Fitting a nanobody to p53 and DNA damage-regulated protein 1

How does a binder grip a helix where oily side chains lie right beside negatively charged glutamates? Covering the former sheds water favorably, while burying the latter without partners is costly. That is the problem this site on p53 and DNA damage-regulated protein 1 poses for our nanobody.

The target: MLAPEAERVLQYLVEVEELAEAVLADKRQIVDLDMKRNQNREGLRALQKDLSLSEDVMVCFGNMFIKMSHPQTKEMIEKDQAHLDKEIEKLRKQLKVKVNRLFEAQGKPELKGFNLNPLNQDELKALKIILKG

The starting binder: EVQLQASGGGFVQPGGSLRLSCAASGATSSFRVSGWFRQAPGKEREFVSAILRRSRGTHYYADSVKGRFTISRDNSKNTVYLQMNSLRAEDTATYYCAWARKPDSGSAKIYWGQGTQVTVSS

Every structure and binding effect here is a computed prediction, not a measurement. Residues are numbered sequentially, without an antibody scheme.

Initially, the binder's Val33, Phe37, Ala108 and Ile110 cover the target helix around Leu10, Leu13 and Val14. Binder Arg32 and Arg54 pair with its glutamates, while framework Phe47 and Tyr60 reach a target strand at Phe114. Each candidate is built from, and compared with, the best design so far, the incumbent.

1. What does T58G+K102R+A108V do to affinity? Predicted affinity increases, and this candidate becomes the incumbent. In the binder's CDR3, Arg102 adds a salt bridge to target Glu18, which lysine only lay against, and Val108 brings more hydrocarbon to target Gln11 and Val14. Gly58 in CDR2 gives up a faint contact with target Asn117. Charge pairing and fuller packing may both help, but no mutation is isolated.

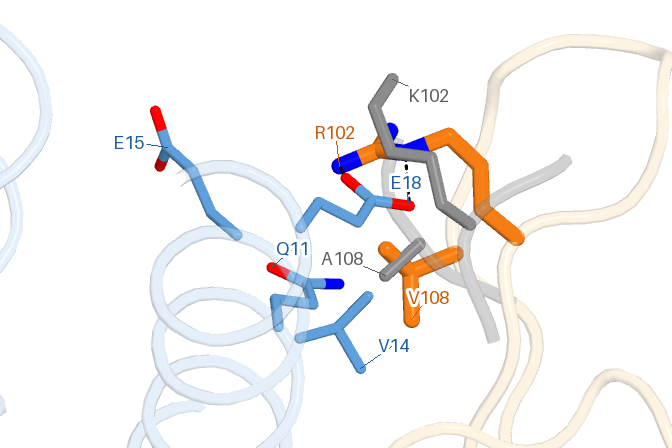
A108V and K102R, old side chains in gray and new in orange, with target Gln11, Val14, Glu15 and Glu18 in blue. Here and below, any dashes link polar atoms that lie close in one sampled model; the discussion ignores those that don't recur across predictions.

2. Is A100W+I110Y worth synthesizing for tighter binding? No, it is predicted to bind worse. In CDR3, Ala100 only grazes target Leu10 and Val14, whereas tryptophan presses on Leu10. The binder shifts, Tyr110 lacks isoleucine's hold on target Glu7 and Leu10, and framework contacts with target Ala6 and Val9 disappear. The added bulk may lever the surfaces apart.

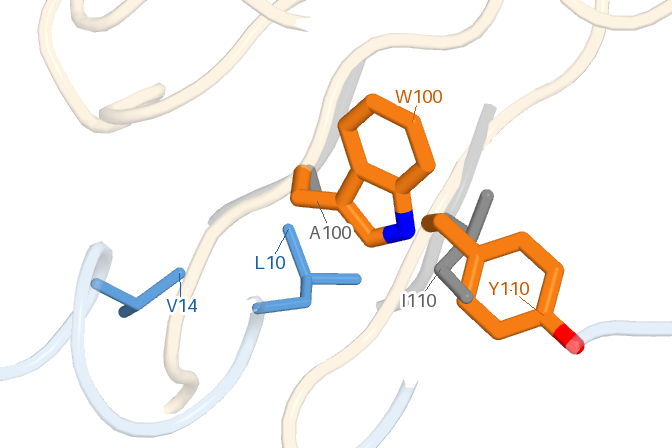
A100W and I110Y near target Leu10 and Val14, with the old binder overlaid on the new pose.

3. True or false: A100W+S107P would boost affinity? False; predicted affinity falls sharply. Binder Ser107 has no lasting target contact to lose, and the candidate cannot be placed reliably, so its contacts are unknown. Trp100, shared with the previous candidate, is the natural suspect, although proline could also distort CDR3.

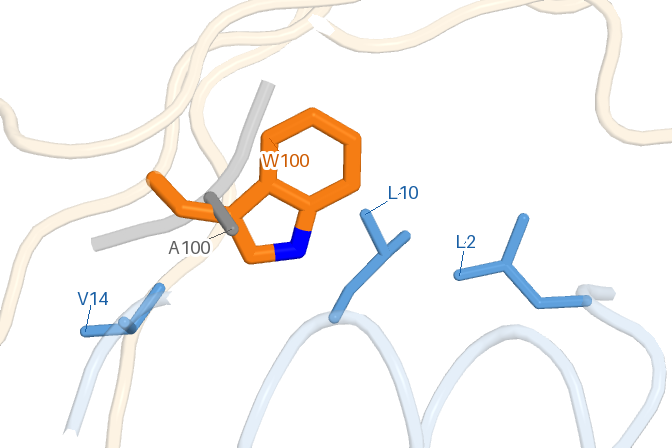
A100W with target Leu2, Leu10 and Val14.

4. V108T+I110L: keep or toss? Either, since modelled binding is unaffected; the incumbent stays. In CDR3, threonine mimics valine's shape against target Gln11 and Val14, and leucine takes over isoleucine's contacts with target Glu7 and Leu10. Matching the size apparently suffices.

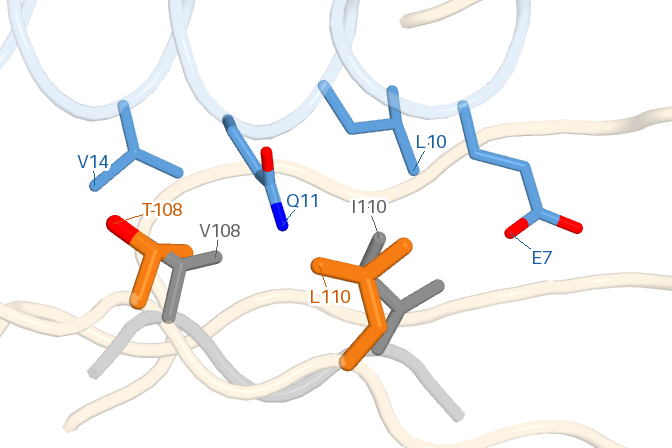
V108T and I110L with target Glu7, Leu10, Gln11 and Val14.

5. Would you estimate that R54N+R102H+I110N strengthens, weakens or preserves binding? Preserves it, by this prediction, so nothing carries forward. In CDR2, Asn54 hydrogen-bonds to target Glu17 but drops arginine's bond to the Pro118 backbone. His102 trades the salt bridge with target Glu18 for a hydrogen bond, and Asn110 trades packing for a bond to target Glu7's backbone. The new polar contacts may offset the losses.

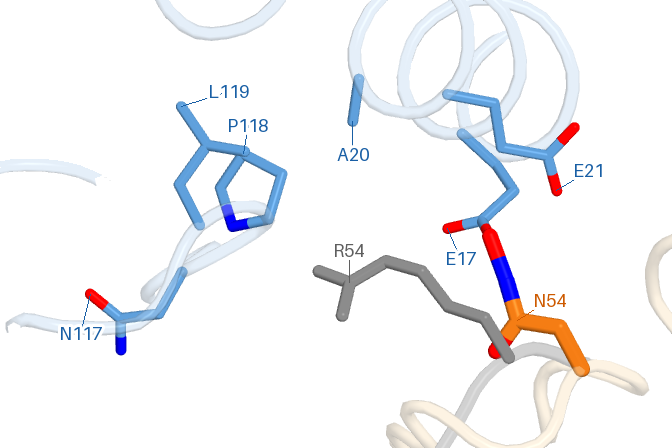
R54N with target Glu17, Glu21 and Pro118.

6. How does L52V+R102K bind compared with the incumbent? About equally in the model, so it is set aside. The shorter Val52 in CDR2 still reaches target Glu17. Lys102 forms its salt bridge with target Glu15 instead of Glu18, suggesting that neighboring acids offer alternative partners.

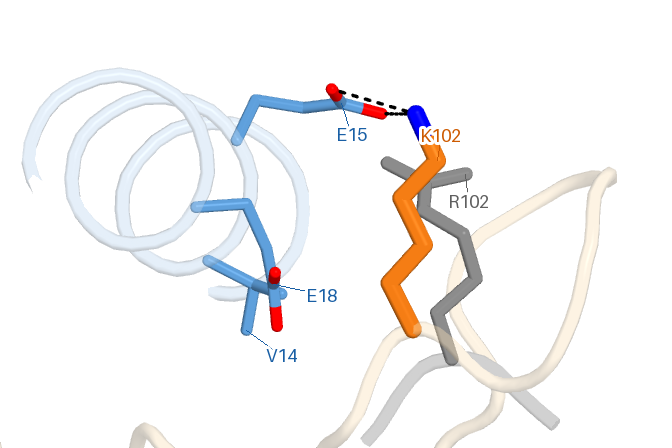
R102K with target Val14, Glu15 and Glu18.

7. What effect does R56A+I110L have on affinity? None discernible is predicted, and the incumbent stands. Alanine removes CDR2 Arg56's salt bridge to target Glu17 and its bonds to the Glu17 and Pro118 backbones, while Leu110 packs as isoleucine does. Perhaps those polar contacts barely repay the cost of taking arginine out of water.

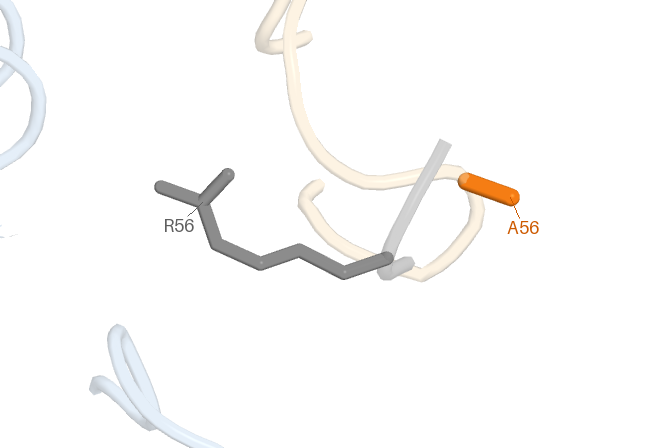
R56A, with the old binder overlaid on the new pose and no target residue near enough to draw.

8. If we want tighter binding, is R32K+R53L+P103R worth making? Probably not; computed binding looks unchanged, and we leave it. Lys32 in CDR1 reproduces arginine's packing and its salt bridge to target Glu21. Binder position 53 only brushes target Glu17 either way, and position 103 has no regular partner.

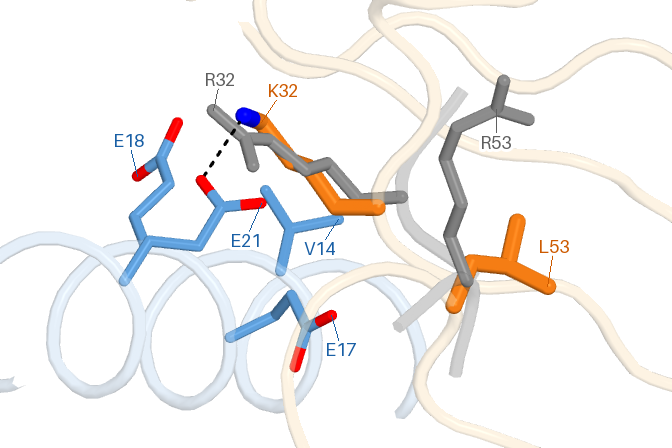
R32K and R53L with target Val14, Glu17, Glu18 and Glu21.

9. True or false: R32K+R56K would raise affinity? False; predicted affinity stays level, and the incumbent remains. Lys32 again pairs with target Glu21. Lys56 leaves target Glu17 and Pro118 to rest against Asn120, further evidence that Arg56's bonds are dispensable.

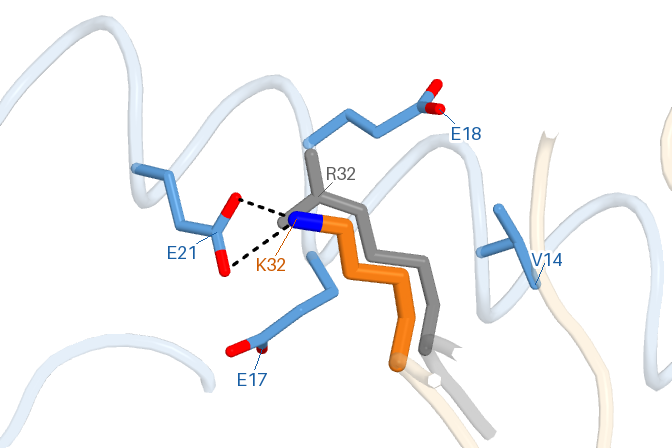
R32K with target Val14, Glu17, Glu18 and Glu21.

10. R54F+V108I: should we keep it or toss it? Either, as expected binding is unaffected, so we retain the incumbent. Phe54 loses the bond to target Pro118 but lies against Glu17 and Glu21. Its backbone still bonds to Glu17, which requires no charged side chain. Ile108 covers the same target residues as valine.

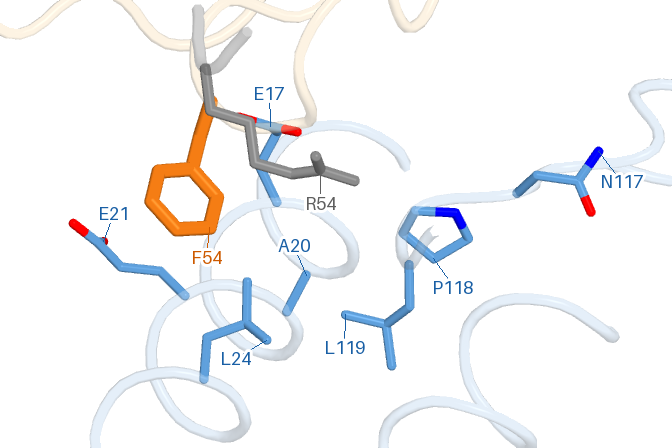
R54F with target Glu17, Glu21, Leu24 and Pro118.

11. What is your best estimate: does L52I+R53Y strengthen, weaken or preserve binding? The prediction is that it preserves it, and neither mutation is adopted. In CDR2, Ile52 meets target Glu17 as its isomer does, and Tyr53 loses only a glancing contact with that residue.

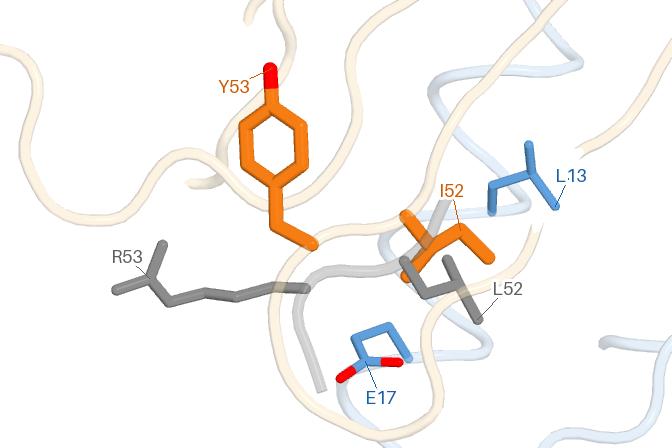
L52I and R53Y with target Leu13 and Glu17.

12. How does R32K+L52G compare with the incumbent? It is predicted to bind more tightly, and takes over. Lys32 keeps the salt bridge to target Glu21, while Gly52 nearly lets go of Glu17. Binder Val33 now reaches Glu17, and framework Phe37 and Phe47 gain target Val9 and Leu13, respectively. Since R32K appears in neutral candidates, removing leucine plausibly lets the surfaces settle together, though L52G is not tested alone.

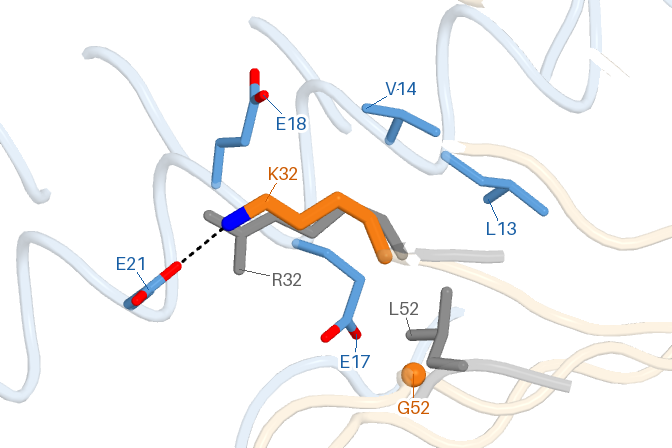
R32K and L52G with target Leu13, Val14, Glu17, Glu18 and Glu21.

13. How does V33K+G57F+R102H affect affinity? Computed affinity decreases, and we discard it. Lys33 in CDR1 gains a salt bridge to target Glu17, and Phe57 in CDR2 spreads over target Glu17, Ala20, Glu21 and Pro118. Yet the binder moves, and its positions 32 and 102 lose their salt bridges. Placing lysine against target Leu10, Leu13 and Val14, or a ring where glycine sat, may cost more than the new contacts return.

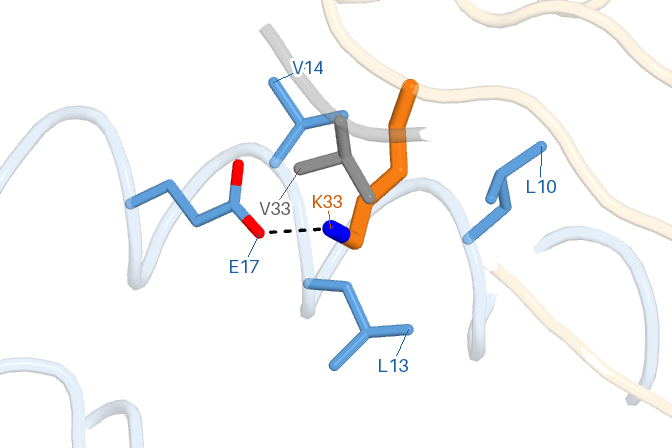
V33K with target Leu10, Leu13, Val14 and Glu17.

14. Does R53G+I110Y merit synthesis as a tighter binder? Likely yes: the predicted gain is large, and it becomes the incumbent. Tyr110 keeps the packing against target Glu7 and Leu10 and adds a hydrogen bond to Glu7's backbone. Gly53, like arginine, only skims target Glu17, while framework Asp63 exchanges its bond to target Asn115 for backbone bonds at Gly113 and Asn115. Tyrosine fares differently than in candidate 2, perhaps because Ala100 leaves room, or because the CDR2 glycines ease the fit.

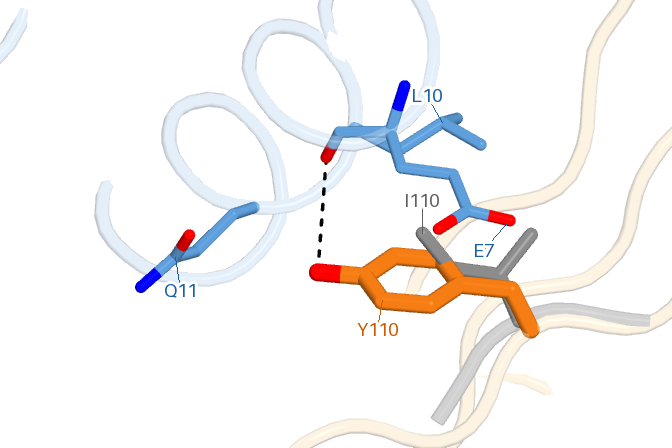
I110Y with target Glu7, Leu10 and Gln11.

15. True or false: R54I+G57P would improve affinity? False; modelled affinity drops steeply, and the incumbent holds. Ile54 loses arginine's salt bridge to target Glu17 and its contacts with Glu21 and Pro118, and Pro57 finds no stable partner. Binder His59 also loses its backbone pairing with target Asn117. Because position 54 tolerates asparagine and phenylalanine in earlier candidates, proline may be distorting CDR2, though isoleucine could share the blame.

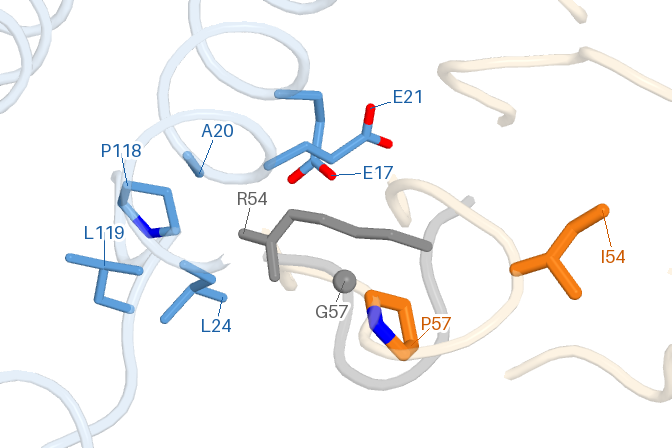
R54I and G57P with target Glu17, Glu21, Leu24 and Pro118.

The best design overall is candidate 14, carrying R32K+L52G+R53G+T58G+K102R+A108V+I110Y and predicted to bind far better than the start.

Its sequence: EVQLQASGGGFVQPGGSLRLSCAASGATSSFKVSGWFRQAPGKEREFVSAIGGRSRGGHYYADSVKGRFTISRDNSKNTVYLQMNSLRAEDTATYYCAWARRPDSGSVKYYWGQGTQVTVSS

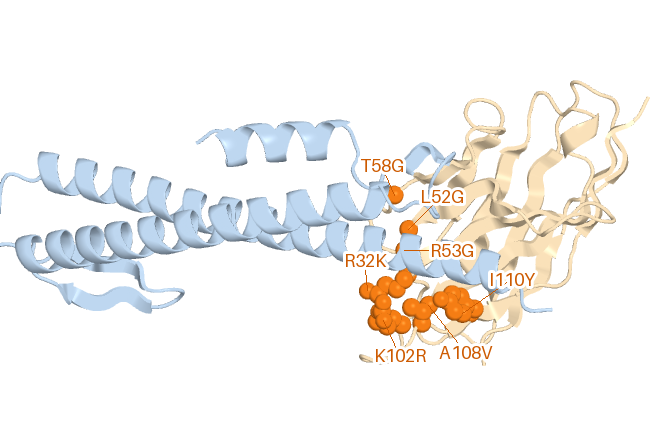
The final complex, target in pale blue and binder in pale orange, with side chains that differ from the start as orange spheres.

So what does this target want? The predictions favor a hydrophobic center, with binder Val33, Phe37, Phe47, Val108 and Trp112 covering the helix face from target Ala6 to Val14, and Tyr110 offering both packing and a hydrogen bond. Binder Tyr60 spans helix and strand, while His59, Tyr61 and Asp63 pair backbones with target Asn117, Asn115 and Gly113.

Positive side chains at binder positions 32, 54 and 102 meet target Glu21, Glu17 and Glu18, although the last two positions accept some uncharged replacements. The favored CDR2 is lean, with glycines at 52, 53 and 58. The predictions argue against tryptophan at binder position 100, charge at 33 and replacing Gly57, particularly with proline alongside Ile54, with the caution that each of these is seen only in combination.